The target is the phosphohistidine phosphatase SixA from Actinomycetaceae.

Target sequence: MSQCTLILVRHSDPEYFALSDHSRPLTDLGLRRAHELGIKLQAEVGDIELGVSSTAVRAWQTFDEIAKNLPMRTTYKDRSIYDAGAESLIETINSLPGESALIVGHQPTIGHVGYLIGDDSAKADLGTGVGKATALIIQSEGSFADFRPGANLPVRIVTVPRML

Starting nanobody, numbered sequentially along the chain: QVQLQESGGGLVQAGGSLRLSCTTSGRIDDRYTISWFRQAPGEEREFVGAIILIVNRTDYADSVKGRFTISRDNAKNTFYLQMNSLKTEDTAVYYCAALLNGLETEPEEYQYWGQGTQVTVSS

Folding the sequences together gives this model.
Amino acid sequence: MSQCTLILVRHSDPEYFALSDHSRPLTDLGLRRAHELGIKLQAEVGDIELGVSSTAVRAWQTFDEIAKNLPMRTTYKDRSIYDAGAESLIETINSLPGESALIVGHQPTIGHVGYLIGDDSAKADLGTGVGKATALIIQSEGSFADFRPGANLPVRIVTVPRML
Amino acid sequence: QVQLQESGGGLVQAGGSLRLSCTTSGRIDDRYTISWFRQAPGEEREFVGAIILIVNRTDYADSVKGRFTISRDNAKNTFYLQMNSLKTEDTAVYYCAALLNGLETEPEEYQYWGQGTQVTVSS
């Protein structure tokens, strides 16, 4: 069965201090969690056509670690994701080409989008937010235009624990 | 090396329209984003809009959304900024710029710039 796959990722663990919020990099733990997330995602969904990340350093580093184990055919950075609210991120999603995409972004927007698109079970799971190094996998039988508020789609949540 | 040159600026009355052109030095790699910025006297350059060639998507600053449109003419290696419903606040020097592999809205992130074209909107 042909499916359109959307993966929404909240970036992994950042450092507490940096010259600016945009430049805050991942910690060593954050890099390891992002790497492991890529392994899990490859097992769940296979290869991805399109990968896009917020331009924030912590987001792009998360993206780079995921890409080491999750092949993505076309990749780019998009500053609009750094600034996005839920409505604007949904507009970006609805305009995407192809049948599979991964987006690395930020809370609260990642969780809010998942909540708006998700079914009742997803809404219950996402009501308290989305942790770092966590992916939401949402699939539709149509296109990226289907990922809209009220779509009531199942949401699978993949996360990497901080561990000890 | 990417070379860019703007043209089409001029004087126009408020409510009017104007189309700017950005001509590239040859076929530009689709990994580039072509962006328009503008600068009014005494102010910093501000993002106006962009076309992200990788996904053929346009994005616009809130202040121009719905009034300005970016398009491409592959036959001439030219990008257009169509400006409609112009306001006196749109008076500025307009620049096109290019960035590899994505969209940034801060001008310091851009390596390649045109020389600018003046747009003056009179009341």

All structures and binding outcomes here are computed predictions, with no measured affinities behind them.

## Trial 1: position 103

Swapping L to K at position 103, in CDR3, decreases predicted affinity. L103 forms backbone hydrogen bonds with target K77 and R79 and rests against D78. The variant cannot be placed reliably; a positive charge may be unwelcome beside those basic residues.

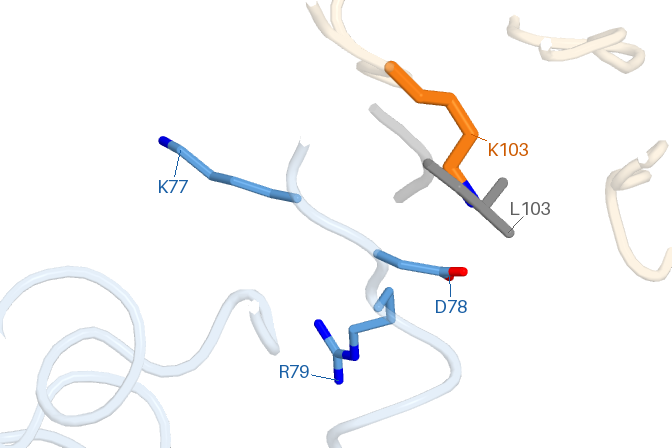
L to K at position 103, with the old side chain gray, the new one orange, and target K77, D78 and R79 blue. Here and below, any dashes link polar atoms that lie close in one sampled model; the text goes by what most predictions agree on, which may be fewer bonds.

## Trial 2: position 104

With E to D at position 104, predicted affinity is essentially unchanged. The shorter acid leaves target T55 to lie against R79 and form a salt bridge with it. Meanwhile, binder I52 loses its packing against target Y76, possibly offsetting that gain. The starting design remains the incumbent.

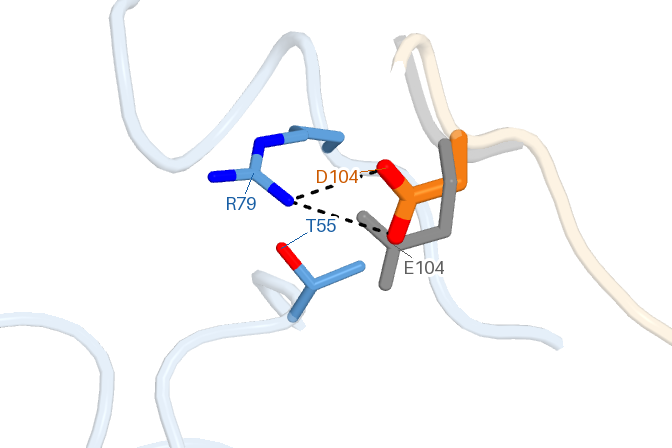
E to D at position 104, with target T55 and R79.

## Trial 3: positions 57 and 101

A variant combining R to L at position 57 with N to T at position 101 underperforms in silico. In the incumbent, R57 of CDR2 forms a salt bridge with target D78, and N101 of CDR3 bonds backbone to backbone with target K77. Leucine cannot supply that bridge, but the variant's pose is uncertain and neither swap can be blamed alone.

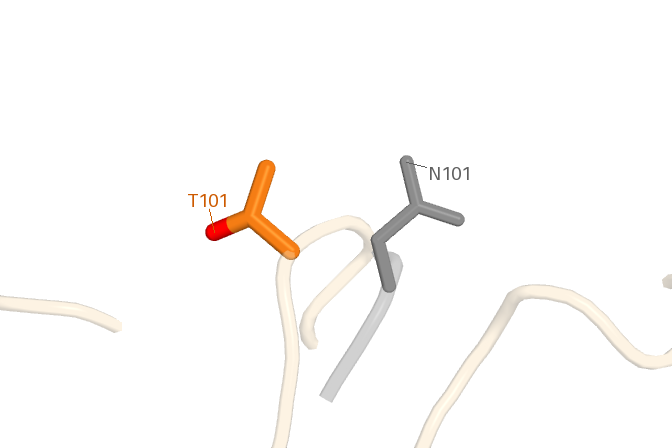
N to T at position 101, overlaid on the incumbent's pose, with no target residue near enough to draw.

## Trial 4: position 102

Predicted affinity falls on swapping G to I at position 102. This CDR3 glycine only grazes target Y76 and K77, and no dependable pose emerges with isoleucine. A branched side chain may crowd the target strand or restrict the loop's backbone.

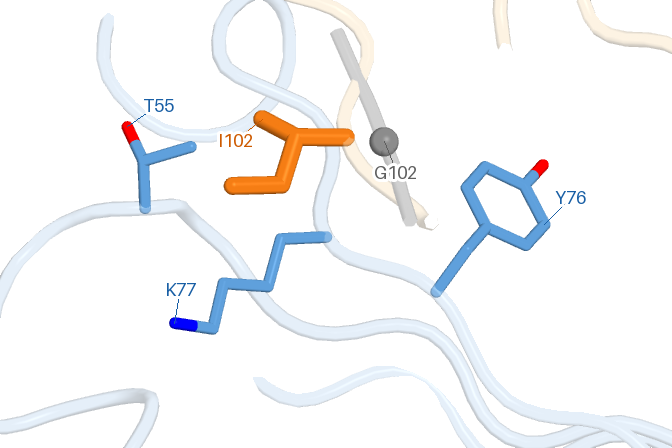
G to I at position 102, with target T55, Y76 and K77.

## Trial 5: position 105

T to Q at position 105 performs about as well as the incumbent in silico and is not kept. Binder T105 leans on target R79. Whether the longer glutamine does likewise is unclear, since the variant's placement is uncertain.

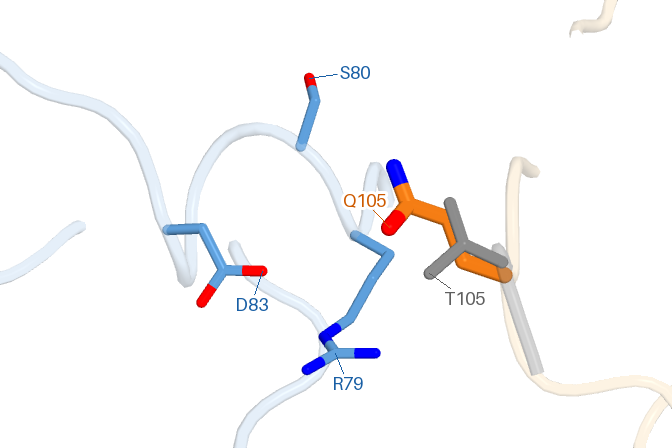
T to Q at position 105, with target R79, S80 and D83.

## Trial 6: position 106

Swapping E to L at position 106 leaves predicted affinity about level, so the incumbent stands. Binder E106 only brushes target R79, which may explain why its charge seems dispensable here. The leucine variant has no trustworthy pose for comparison.

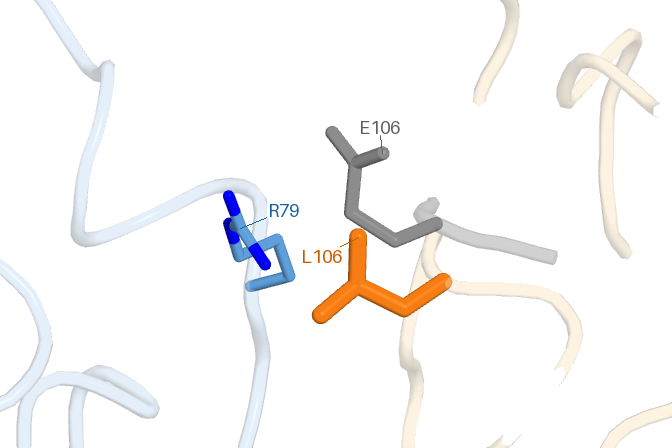
E to L at position 106, with target R79.

## Trial 7: position 30

D to R at position 30, in CDR1, increases predicted affinity and gives a new incumbent. Neither residue touches the target consistently, and binder N101 loses its backbone hydrogen bond to target K77. The contacts do not explain the gain.

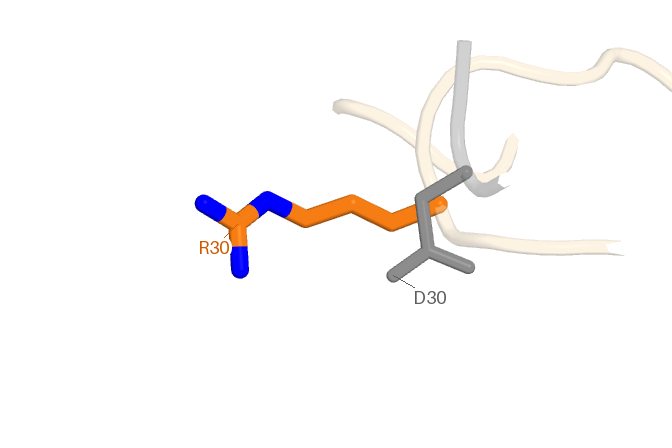
D to R at position 30, with no target residue close enough to show.

## Trial 8: positions 29 and 111

Together, D to N at position 29 and Q to D at position 111 make little difference in silico, and neither is retained. These CDR1 and CDR3 sites lack stable target contacts before and after. Elsewhere, binder V55 loses its packing against target L50 at no evident cost.

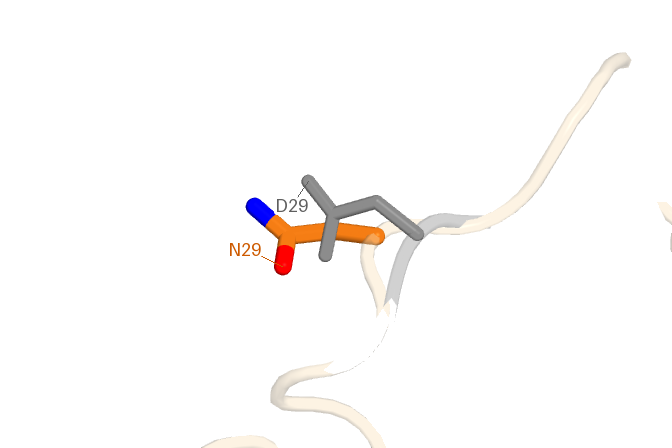
D to N at position 29, with no target residue within drawing range.

## Trial 9: position 55

Predicted affinity decreases sharply with V to T at position 55. This CDR2 valine nestles against target L50, Y76 and P97, whereas the variant finds no reliable pose. Threonine is similar in size, so the likely problem is a hydroxyl placed against a largely nonpolar patch.

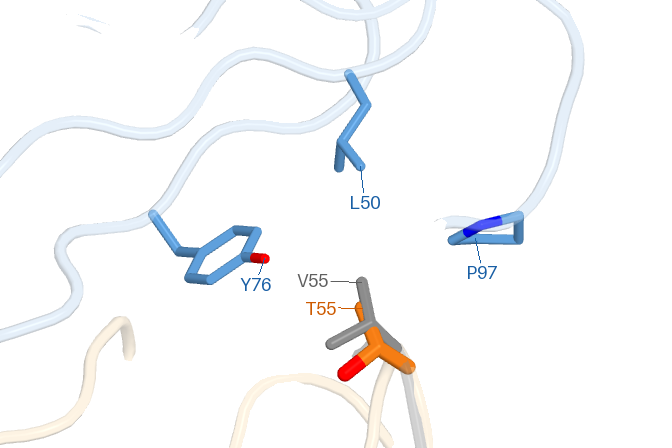
V to T at position 55, overlaid on the incumbent's pose, with target L50, Y76 and P97.

## Trial 10: position 57

R to M at position 57 underperforms badly in silico. The incumbent's arginine forms a salt bridge with target D78, hydrogen bonds to S80 and lies against T92. The variant cannot be positioned with confidence. Methionine is long but lacks arginine's charge and hydrogen bond donors, suggesting that these polar interactions matter.

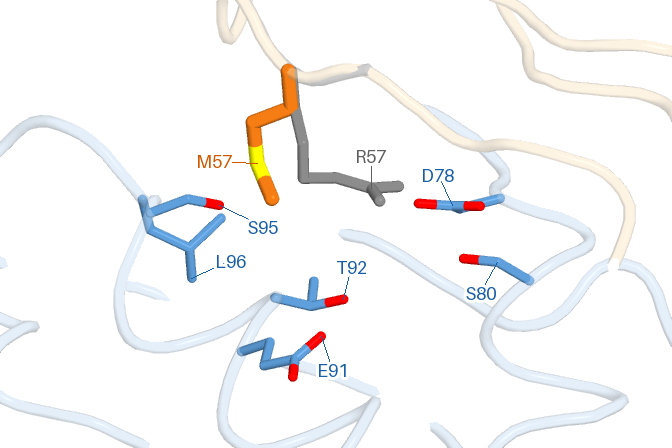
R to M at position 57, overlaid on the incumbent's pose, with target D78, S80, E91, T92, S95 and L96.

## Trial 11: positions 52 and 103

The combination of I to L at position 52 and L to F at position 103 outperforms the incumbent in silico, and both swaps are carried forward. In CDR2, I52 packs against target Y76, while L52 only skims Y76 and D78. Binder F103 keeps the backbone bonds to target K77 and R79 but shifts its packing from D78 to R79. Aromatic rings often sit well against arginine, although this trial cannot assign credit to either swap.

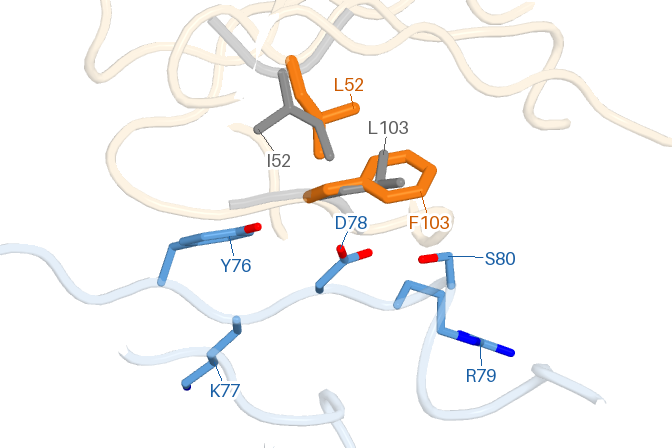
I to L at position 52 and L to F at position 103, with target Y76, K77, D78, R79 and S80.

## Trial 12: position 101

A large decrease in predicted affinity follows N to K at position 101. The asparagine lightly touches target T75, Y76 and K77; the lysine variant has no convincing pose. A longer, positive side chain may fit poorly here or be repelled by target K77.

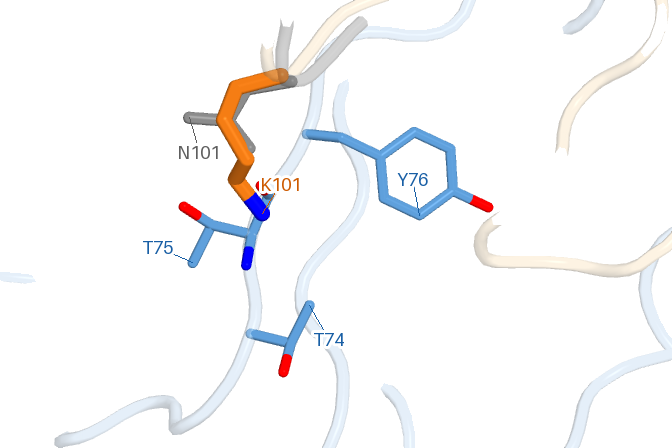
N to K at position 101, overlaid on the incumbent's pose, with target T74, T75 and Y76.

## Trial 13: position 103

Reverting F to L at position 103 leaves predicted affinity much the same, and the incumbent keeps F103. The backbone bonds to target K77 and R79 persist, while packing against R79 disappears. Because binder L52 is still present, the gain in trial 11 probably owes more to that residue, though its contacts do not show why.

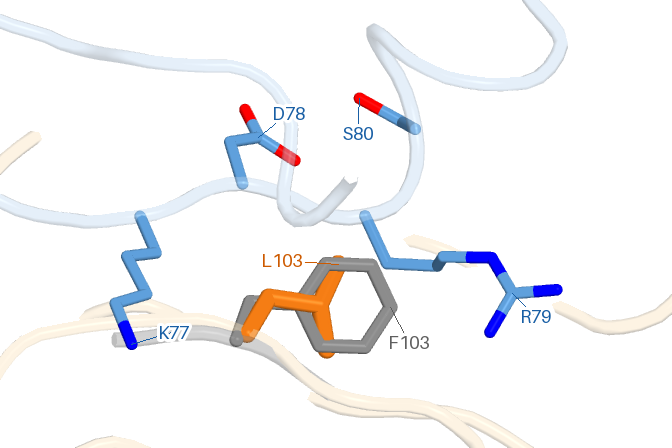
F to L at position 103, with target K77, D78, R79 and S80.

## Trial 14: position 104

On the current incumbent, E to D at position 104 increases predicted affinity and is adopted. As in trial 2, the acid trades contact with target T55 for packing and a salt bridge with R79. This time no contact is lost elsewhere, which may explain the different outcome.

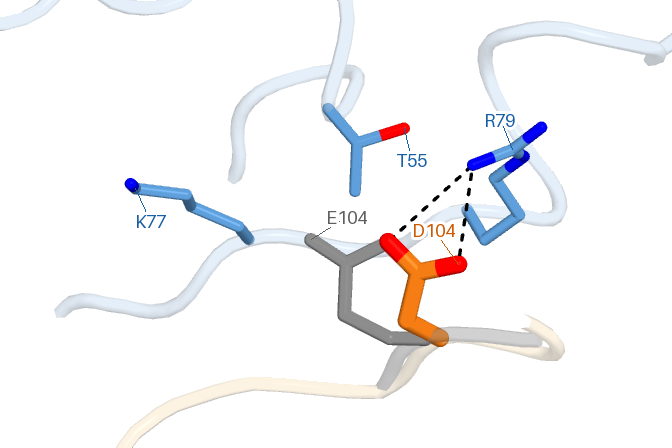
E to D at position 104, with target T55, K77 and R79.

## Trial 15: position 103

F to W at position 103 underperforms by a wide margin in silico. Tryptophan retains phenylalanine's contacts, adding a hydrogen bond to target D78 and packing against D78 and S80. Binder T105 gains a hydrogen bond to target R79, while binder D104 shifts its packing from target R79 to T55. The larger ring may disturb the neighboring aspartate's fit, outweighing the added contacts.

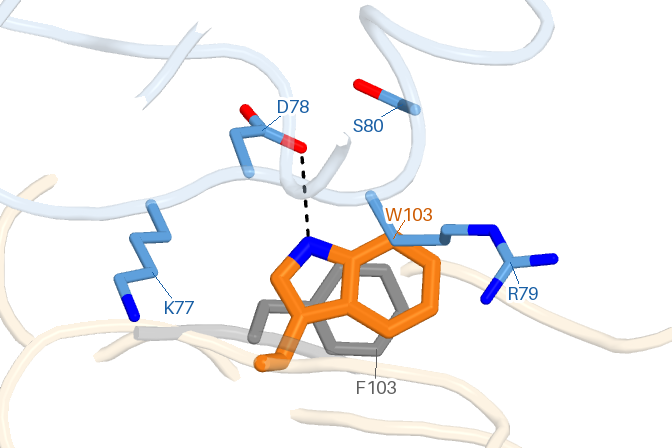
F to W at position 103, with target K77, D78, R79 and S80.

## Trial 16: position 104

Swapping D to L at position 104 greatly decreases predicted affinity. The salt bridge and packing with target R79 give way to contact with T55. Glutamate also sits against T55 and trails aspartate in this background, suggesting that a short acid is best placed to engage R79.

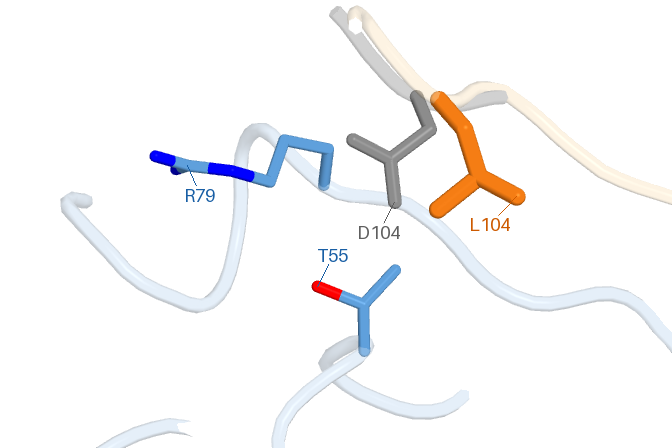
D to L at position 104, with target T55 and R79.

## Trial 17: positions 103 and 105

With F to R at position 103 and T to V at position 105, predicted affinity drops steeply. Binder R103 preserves the backbone bonds but packs against target D78 instead of R79, while binder residue 105 only grazes R79 in either form. Charge repulsion would be consistent with trial 1, but the two swaps are not tested separately.

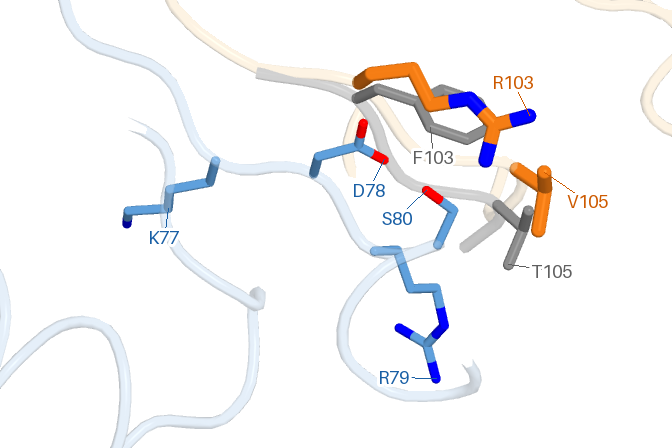
F to R at position 103 and T to V at position 105, with target K77, D78, R79 and S80.

The incumbent from trial 14 is the best design overall and far outperforms the start in silico. It carries D to R at position 30, I to L at position 52, L to F at position 103 and E to D at position 104.

Final sequence: QVQLQESGGGLVQAGGSLRLSCTTSGRIDRRYTISWFRQAPGEEREFVGAILLIVNRTDYADSVKGRFTISRDNAKNTFYLQMNSLKTEDTAVYYCAALLNGFDTEPEEYQYWGQGTQVTVSS

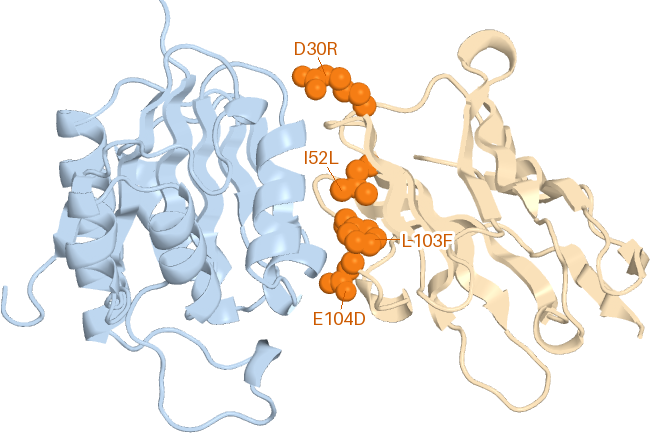
The final complex, with the target pale blue, the binder pale orange and side chains that differ from the start as orange spheres.

The final interface is modelled with confidence and centers on target residues T74 to R79. In CDR2, I54 rests against target T74 and Y76, and V55 against target Y76 and P97. In CDR3, N101 bonds to the backbone of target K77, and F103 to that of K77 and R79. Target R79 also receives packing from binder F103 and D104, and salt bridges from binder D104 and E106.

The predictions thus favor a binder with nonpolar side chains at 54 and 55, asparagine at 101, glycine at 102, phenylalanine or leucine at 103, and a short acid at 104. They also favor arginine at 30 and 57 and probably leucine at 52, although none of these is among the final model's main contacts. Positions 105 and 106 appear more tolerant. The changes they disfavor are a hydroxyl at 55, loss of charge at 57 or 104, a positive charge at 101 or 103, bulk at 102, and a ring as large as tryptophan at 103.